# Fitting a minibinder to a basic patch on an HxlR-type protein

The surface this binder covers is rich in arginine. It spreads across helices, strands and loops of the target, an HTH hxlR-type domain-containing protein, and mixes positive charges with polar groups and small nonpolar patches.

Target sequence: MIPENEMTDQEALSQAETICRTLREDDDGVRREVLAHAGSRWSLGILHALGVYGTMRHAEIKRQMTGVTQRMLTKTLRSMERDGLVVRREFGEIPPRVEYELTPLGMGLLIRMSPIWTWVVENVEDFRKARRIFDSQDDKKPAWQIPPSTPLDSDASD

Starting minibinder, 63 residues long: MKILEKNLTKEEFIKASEKYLYKQGNDGDESVVEKMADKYLELGGFDSEDEYDEELDKIFDEQ

Predicted structure:
């Protein structure tokens, strides 16, 4: 059995075309909406927290996710539950207890995102370099390709 | 909602908080709800669910 890391460029492009075609045929939006979780900082945070630490309560998840509000966490958990990525378990204790955990689909999504995240991390300095080059060119752009007009400058204080 | 009533005792507000949060899928961590009750008494109540949620978020913020 040959390791998957030997996929040719043509095979990768063929898979990408199939994926794009499949997304265009997404009448009920399931494919796009599930895939969108992969680009959502809140969905990724939840996947990571539950994947790493296991079953967690709402407050425990919030503690792992710097900057998430109560409202956004609630909304994101509901969305992920609707998409089958997490399961909510409610217990009839006093006071009541509610726990969340990843489903097999949720764990599957987390694991399959790992190569993408690894690739970004491995290339982070190249991405930073590209940003520095781009940002320095804004200061050195040829005269007035982007005019320093007042409406644009009043909103962008860089 | 009971979390917006103004004359609750600390214990009554804790129960109201637990009920409000439970509807949100949040079972109301004991330390968080205790701090929210302290804030309720300090402020003399909350005027909206948004205000409650904003104060709750502040408990998790780092300064």
């Amino acid at each position: 059995m040959i390791p998957e890391n030997e996929m040719t460029d043509q095979e990768a492009l063929s898979q990408a075309e199939t994926i794009c075609r499949t997304l265009r045929e997404d009448d009920d939006g399931v494919r796009r909406e599930v895939l969108a979780h992969a680009g959502s900082r809140w969905s990724l945070g939840i996947l990571h927290a539950l994947g790493v630490y296991g079953t967690m309560r709402h407050a425990e998840i919030k503690r792992q996710m710097t900057g998430v509000t109560q409202r956004m966490l609630t909304k994101t958990l509901r969305s992920m539950e609707r998409d089958g990525l997490v399961v909510r378990r409610e217990f009839g204790e006093i006071p009541p207890r509610v726990e969340y955990e990843l489903t097999p689909l949720g764990m599957g999504l987390l694991i399959r995102m790992s190569p993408i995240w690894t690739w970004v991390v491995e290339n982070v300095e190249d991405f930073r370099k590209a940003r520095r080059i781009f940002d320095s060119q804004d200061d050195k752009k040829p005269a007035w390709q982007i005019p320093p007009s007042t409406p644009l400058d009043s909103d962008a204080s860089d | 909602m009971k979390i917006l009533e103004k004359n609750l005792t600390k214990e009554e507000f804790i129960k109201a908080s637990e009920k409000y949060l439970y509807k949100q899928g949040n079972d109301g961590d004991e330390s968080v709800v205790e701090k929210m009750a302290d804030k309720y008494l300090e402020l003399g109540g909350f005027d909206s669910e948004d205000e409650y949620d904003e104060e709750l978020d502040k408990i998790f913020d780092e300064q």

Every structure and outcome here comes from computational prediction, with nothing measured at the bench.

The binder meets the target with the end of helix 1 (Tyr22 to Gln24), the following loop (Gly25 to Asp29) and helix 3 (Leu56, Asp57 and Phe60). Each trial edits the best binder so far, called the baseline, and is compared with it.

## Helix 3 and the acidic loop

What does p.Phe60Arg do in helix 3? Computed binding goes down sharply. The binder's Phe60 rests against the target's Ala59, Lys62 and Arg63, whereas the arginine variant has no reliable modelled placement. A ring can lie along the hydrocarbon stems of basic side chains, and arginine probably gives up that fit while bringing like charges together.

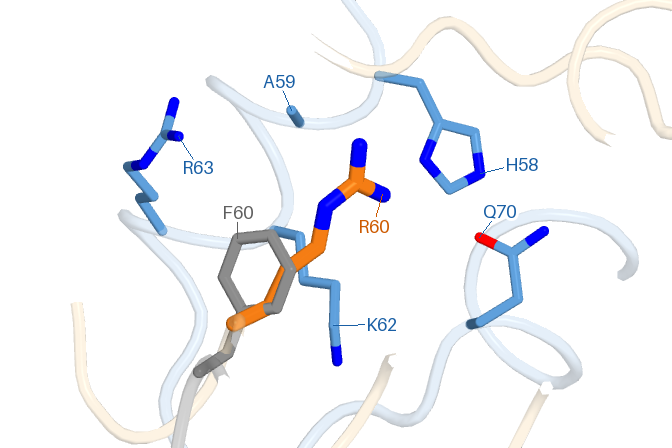
The p.Phe60Arg variant laid onto the baseline pose, with the old side chain gray, the new one orange, and target residues including Ala59, Lys62 and Arg63 blue. The close-ups each come from a single predicted structure, whose polar contacts are dashed; only those that persist from model to model count as bonds in the text.

How does the loop take p.Asn26Thr + p.Asp29Gln? The pair is predicted to impair binding severely. In the baseline, Asn26 hydrogen-bonds to the target's His58 and Gln70, and Asp29 forms salt bridges with its Arg57 and Arg63. Threonine branches close to the backbone and glutamine has no charge, so either could explain why the variant cannot be placed with confidence.

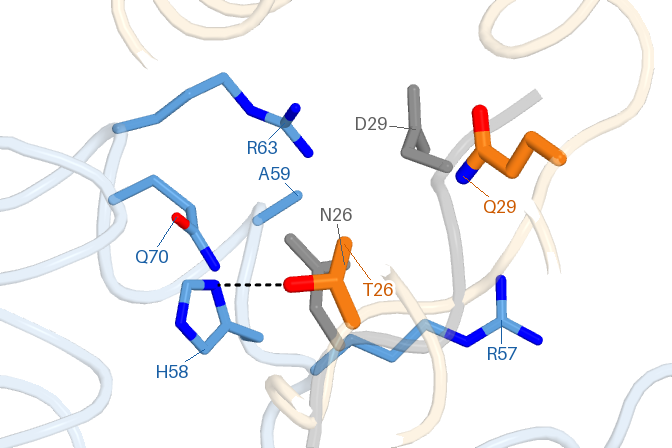
The edits p.Asn26Thr + p.Asp29Gln near target Arg57, His58, Arg63 and Gln70.

What follows from p.Asp27Ser, in the same loop? The modelled interaction gets much weaker, and the pose becomes uncertain. The binder's Asp27 pairs with the target's Arg57, sits against Arg97 and Val98, and hydrogen-bonds to the Val98 backbone. Serine is shorter and neutral, and presumably cannot cover all those jobs.

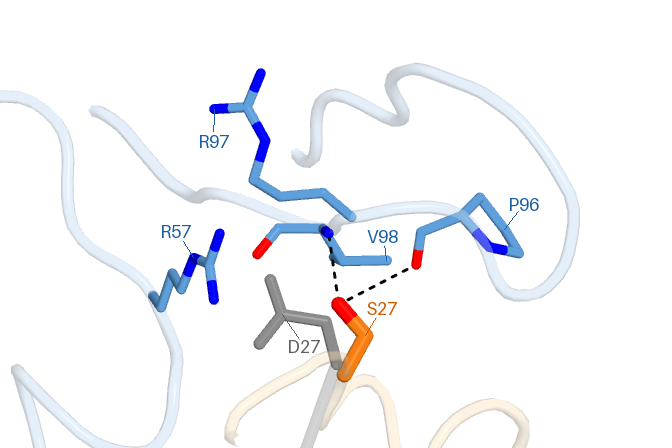
The p.Asp27Ser site with target Arg57, Arg97 and Val98.

And p.Asp27Glu at that position? By the model, this variant is also far less likely to bind. Glutamate keeps the negative charge, yet no dependable pose emerges. This suggests that geometry matters as well: an extra methylene may prevent the carboxylate from meeting the target's Arg57 and Val98 backbone together.

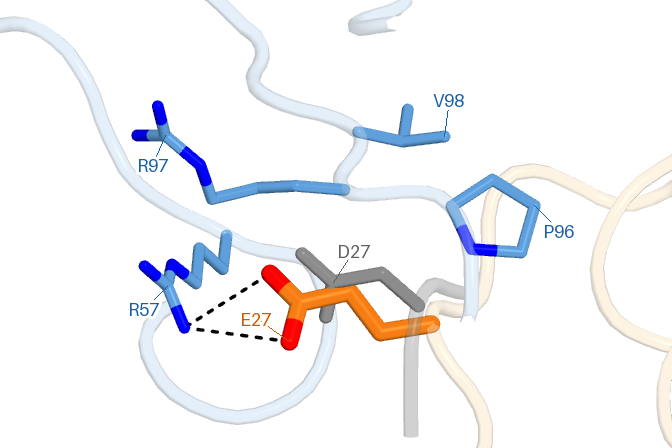
The p.Asp27Glu edit beside target Arg57, Pro96, Arg97 and Val98.

## Around the end of helix 1

What happens with p.Tyr22Asn + p.Gln24His? Together they are predicted to destabilize the complex greatly. The baseline's Tyr22 hydrogen-bonds to target Glu90 and covers Pro96 and Val98, while its Gln24 touches target Thr74. The variant's contacts are too uncertain to read. Losing the ring at position 22 is a plausible cost, though it cannot be separated from the change at 24.

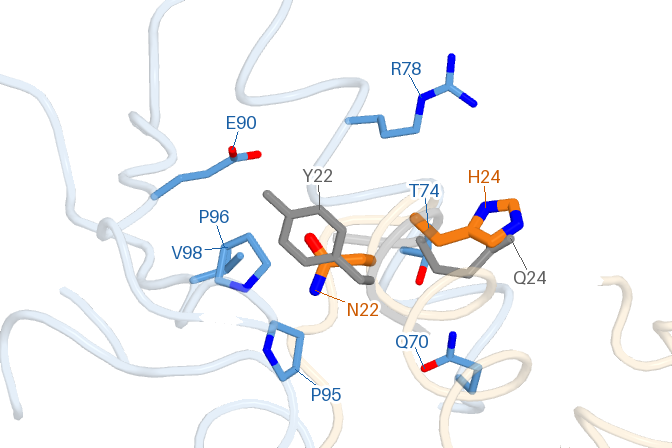
The edits p.Tyr22Asn + p.Gln24His with target Thr74, Glu90, Pro96 and Val98.

How does p.Lys23Met + p.Gly25Phe fare, where helix turns into loop? Computed binding drops steeply, leaving no trustworthy pose. Both original residues hydrogen-bond through their backbones, Lys23 to target Arg78 and Gly25 to target Tyr100. Glycine allows tight turns and a close approach, which a phenyl ring may obstruct, although methionine could contribute too.

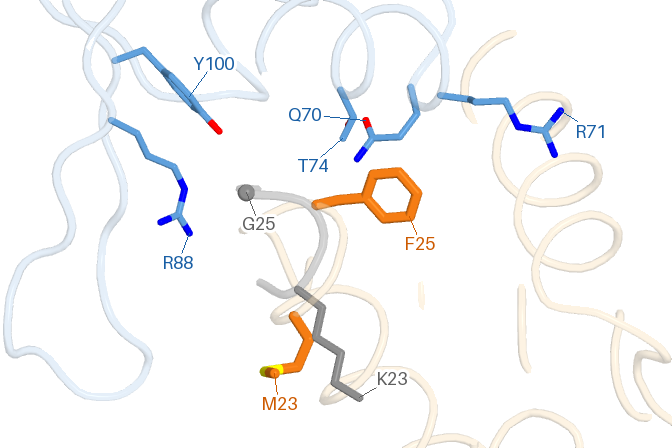
The edits p.Lys23Met + p.Gly25Phe near target Arg71, Thr74, Arg88 and Tyr100.

What comes of editing helices 1 and 3 with p.Tyr22Glu + p.Asp57Phe? The model finds binding much less likely and cannot settle on a placement. Glutamate at 22 would put an acid beside target Glu90, the tyrosine's former partner. Phenylalanine replaces the binder's Asp57, which forms a salt bridge with target Lys62, touches Thr69 and hydrogen-bonds to the Gln70 backbone. Either mismatch might be enough.

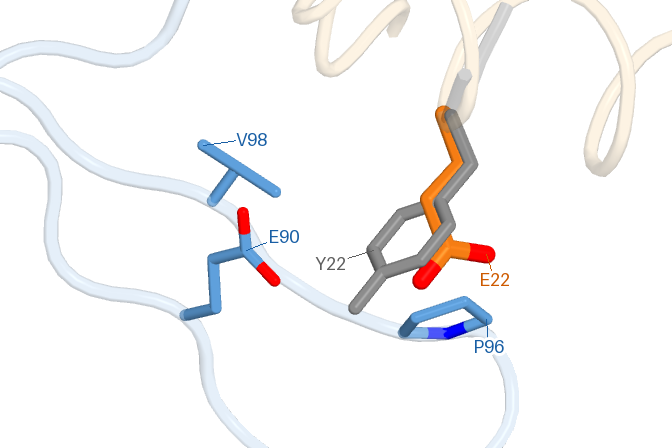
The p.Tyr22Glu edit overlaid on the baseline pose, with target Glu90, Pro96 and Val98.

## The loop and helix 3 against the target's helices

What is the effect of p.Asn26Asp in the loop? Computed binding goes up markedly, and this design becomes the baseline. Like the asparagine, Asp26 hydrogen-bonds to target His58 and Gln70 and leans on His58, so its contacts alone do not explain the gain. A reasonable inference is that aspartate preserves the shape while adding a negative charge suited to this basic surface.

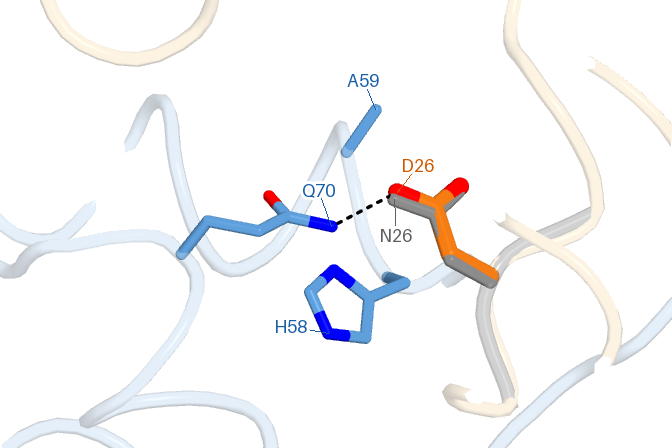
The p.Asn26Asp edit beside target His58, Ala59 and Gln70.

With Asp26 carried forward, what does p.Asp26Ile + p.Phe60Leu do? It is predicted to impair binding heavily, and no convincing complex forms in the model. Isoleucine's side chain cannot hydrogen-bond to target His58 or Gln70. Leucine remains hydrophobic but lacks the flat face that Phe60 offers target Lys62 and Arg63. Their separate costs are unknown.

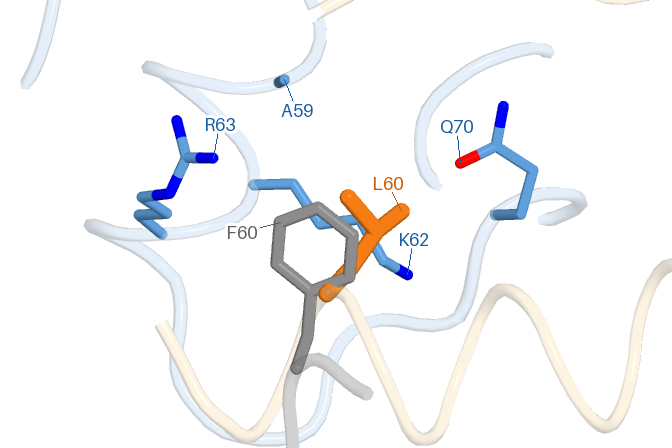
The p.Phe60Leu edit superimposed on the baseline pose, near target Ala59, Lys62 and Arg63.

What about p.Asp29Phe + p.Phe60Met? The modelled interaction weakens drastically, with the binder's position left unresolved. Phenylalanine at 29 cannot keep the salt bridges to target Arg57 and Arg63, and methionine at 60 swaps a rigid packing surface for a flexible one. Lost charge pairing, looser packing or both may be responsible.

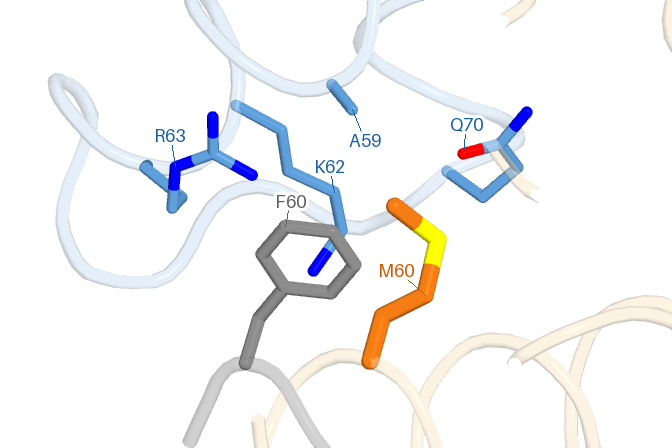
The p.Phe60Met edit with target Ala59, Lys62, Arg63 and Gln70.

How does the start of the loop respond to p.Gly25Tyr? Binding becomes far less likely, by the model. Gly25 lends its backbone to a hydrogen bond with target Tyr100, and the tyrosine variant has no credible pose. This time the edit stands alone, strengthening the inference that an aromatic side chain here crowds the target or distorts the turn.

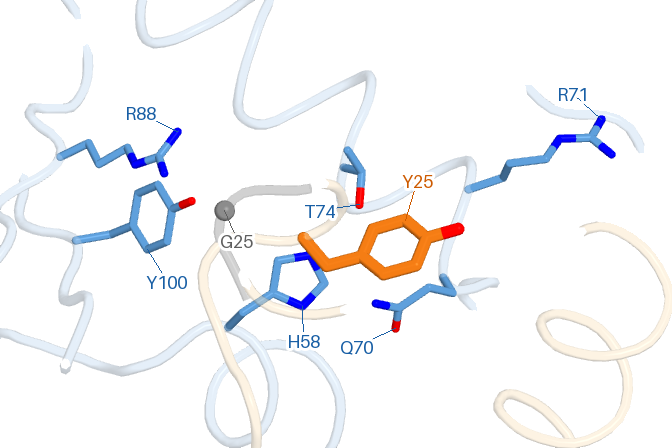
The p.Gly25Tyr variant laid onto the baseline pose among target His58, Thr74, Arg88 and Tyr100.

Where does p.Leu56Glu, in helix 3, lead? It is predicted to destabilize the complex substantially. Leu56 lies against target Gln70, but glutamate only grazes it, and the binder's Asp29 also loses its salt bridge to target Arg57. The lost packing is a likely cause, suggesting that an added acid needs a suitable site even on a basic target.

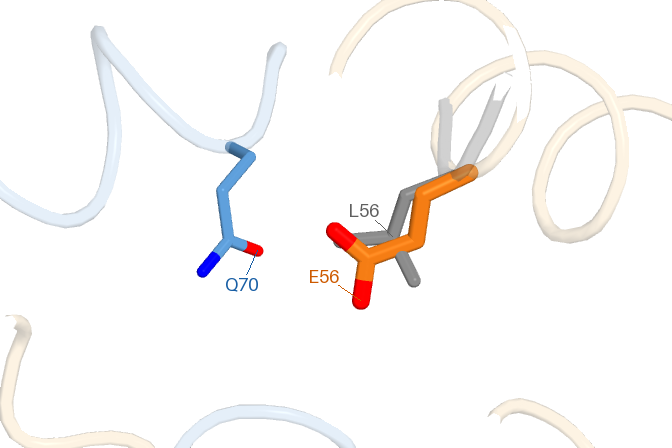
The p.Leu56Glu edit next to target Gln70.

What does p.Phe60His change, a turn further along? Computed binding goes down, though less steeply than in the other trials involving this position. His60 keeps contact with target Ala59 and Lys62 but loses Arg63. A flat ring seems to preserve part of the fit, with the smaller, more polar histidine covering the patch less well.

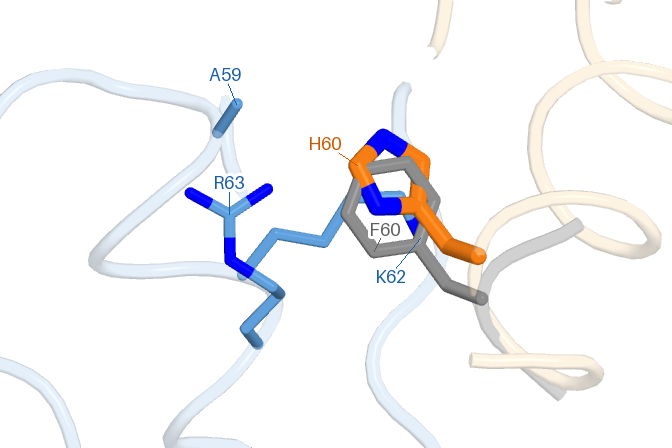
The p.Phe60His edit against target Ala59, Lys62 and Arg63.

## The target's strands and the Lys62 patch

How do the neighbouring loop edits p.Asp26Glu + p.Asp27Gly turn out? The modelled interaction gets far weaker, and the binder's placement is unreliable. Glutamate lengthens the side chain that meets target His58 and Gln70, while glycine removes the one that engages target Arg57 and Val98. The earlier single edits at 27 make glycine a suspect, without clearing glutamate.

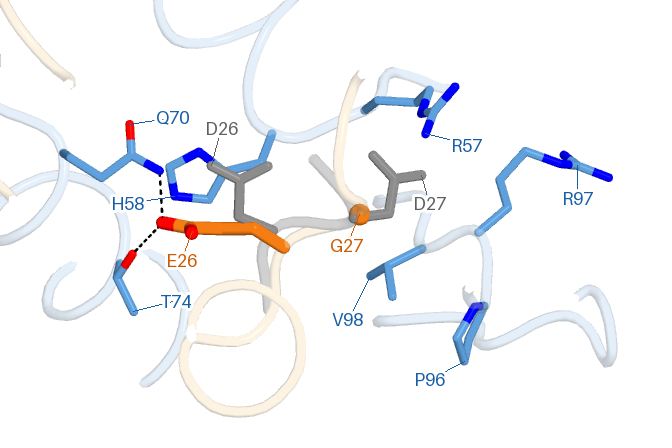
The edits p.Asp26Glu + p.Asp27Gly with target Arg57, His58, Gln70 and Val98.

What if acids become amides, in p.Asp27Asn + p.Asp57Asn? Computed binding falls a long way, with no well-defined pose. Asparagine is close to aspartate in size and can still hydrogen-bond, but it cannot form the salt bridges from binder position 27 to target Arg57 or from binder position 57 to target Lys62. Charge probably matters at one or both sites.

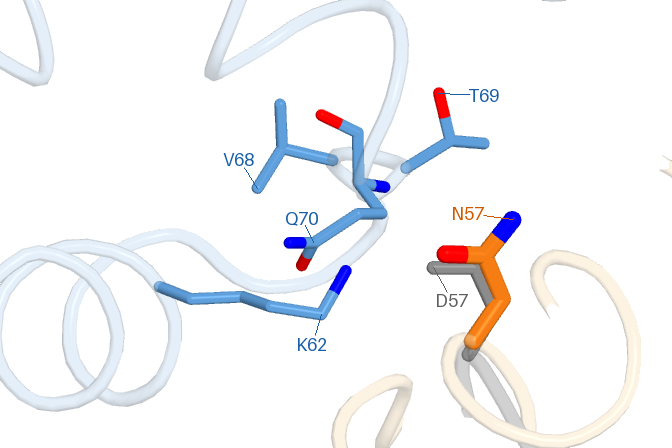
The p.Asp57Asn edit placed on the baseline pose, with target Lys62, Thr69 and Gln70.

What does helix 1 make of p.Glu18Tyr + p.Tyr22His? The pair is predicted to improve binding, and both edits join Asp26 in the baseline. Position 18 only brushes target Pro95, before and after. His22 retains the hydrogen bond to target Glu90 and the packing against Glu90 and Pro96, but gives up Val98.

Elsewhere, the binder's Gly28 backbone gains a hydrogen bond to target Arg57 as Asp29 loses its salt bridge to that arginine, and Leu56 gains contact with target Lys62. A subtle reseating of the binder may account for the improvement, but neither edit can be credited alone.

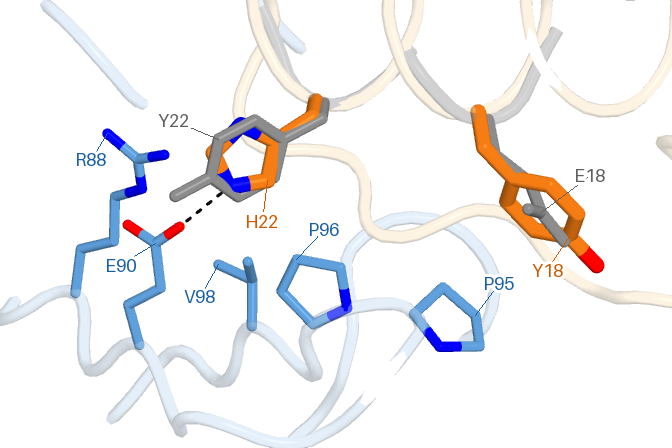
The edits p.Glu18Tyr + p.Tyr22His near target Glu90, Pro95, Pro96 and Val98.

On this baseline, what is the result of p.Asp27Phe? The design is much less likely to bind, according to the model, which gives it no firm position. A phenyl ring might offer packing against target Arg97 and Val98, but it can replace neither the salt bridge to Arg57 nor the hydrogen bond to the Val98 backbone. As with serine and glutamate, the result points to a need for a short acid.

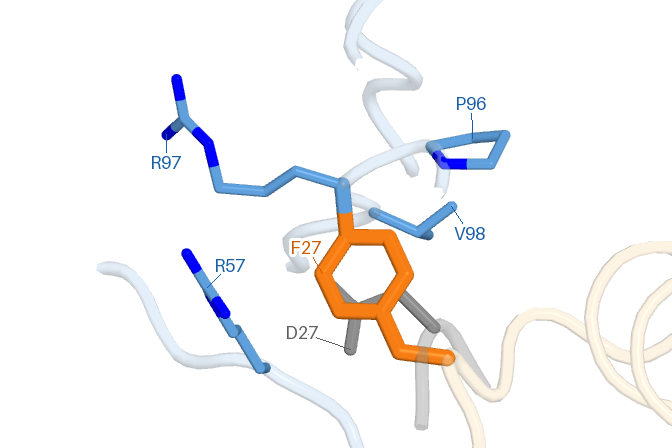
The p.Asp27Phe edit among target Arg57, Pro96, Arg97 and Val98.

What happens when p.Asp57Arg reverses a charge in helix 3? The edit is predicted to destabilize the complex strongly. The new arginine leaves the aspartate's partners, target Lys62, Thr69 and Gln70, and lies against Gly67 and Val68 instead, perhaps repelled by Lys62.

The effects spread: the binder's His22 loses target Glu90, and its Leu56 loses target Lys62. New hydrogen bonds from binder Gln24 to target Thr74 and from binder Asp61 to the target's Gly67 backbone apparently do not compensate.

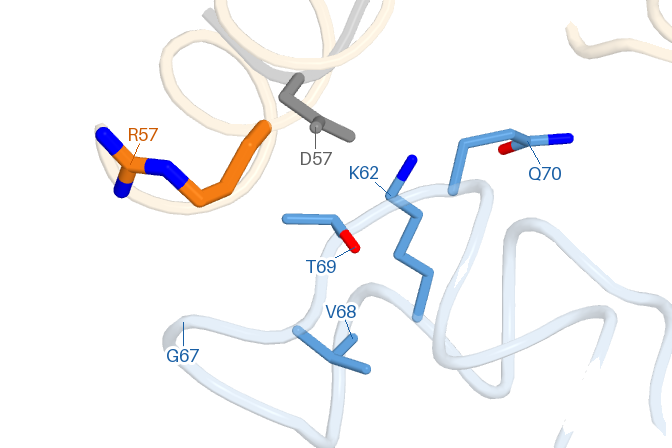
The p.Asp57Arg edit with target Lys62, Gly67, Val68, Thr69 and Gln70.

## The whole interface

The best design overall carries p.Glu18Tyr + p.Tyr22His + p.Asn26Asp. Its computed binding is far stronger than that of the starting design, and its interface is predicted with confidence.

Final sequence: MKILEKNLTKEEFIKASYKYLHKQGDDGDESVVEKMADKYLELGGFDSEDEYDEELDKIFDEQ

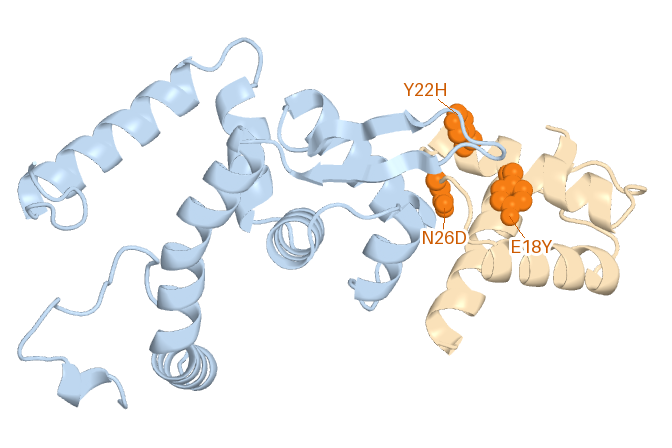
The final complex, with the target pale blue, the binder pale orange, and the side chains changed by p.Glu18Tyr + p.Tyr22His + p.Asn26Asp as orange spheres.

The predictions favor a compact, acidic binder loop. Gly25 brings its backbone to target Tyr100, Asp26 meets His58 and Gln70, and Asp27 engages Arg57 and the Val98 backbone. Aspartate at 26 is the only gain traced to a single edit, and position 27 appears to need both aspartate's charge and its length. The binder's Asp29 pairs with target Arg63, though it is never edited alone.

In helix 3, they favor a hydrophobic Leu56 against target Gln70, an acidic Asp57 opposite target Lys62, and an aromatic Phe60 across target Ala59, Lys62 and Arg63. In helix 1, position 22 seems to suit a ring that can hydrogen-bond to target Glu90, with histidine doing best in the company of Tyr18.

By the model, the things to avoid are bulky rings at binder position 25, replacing Asp27, positive charge at 57 or 60, and trading the packing of Leu56 for another acid. Negative charge is expected to help where the side chain also fits the target's shape and hydrogen-bonding partners.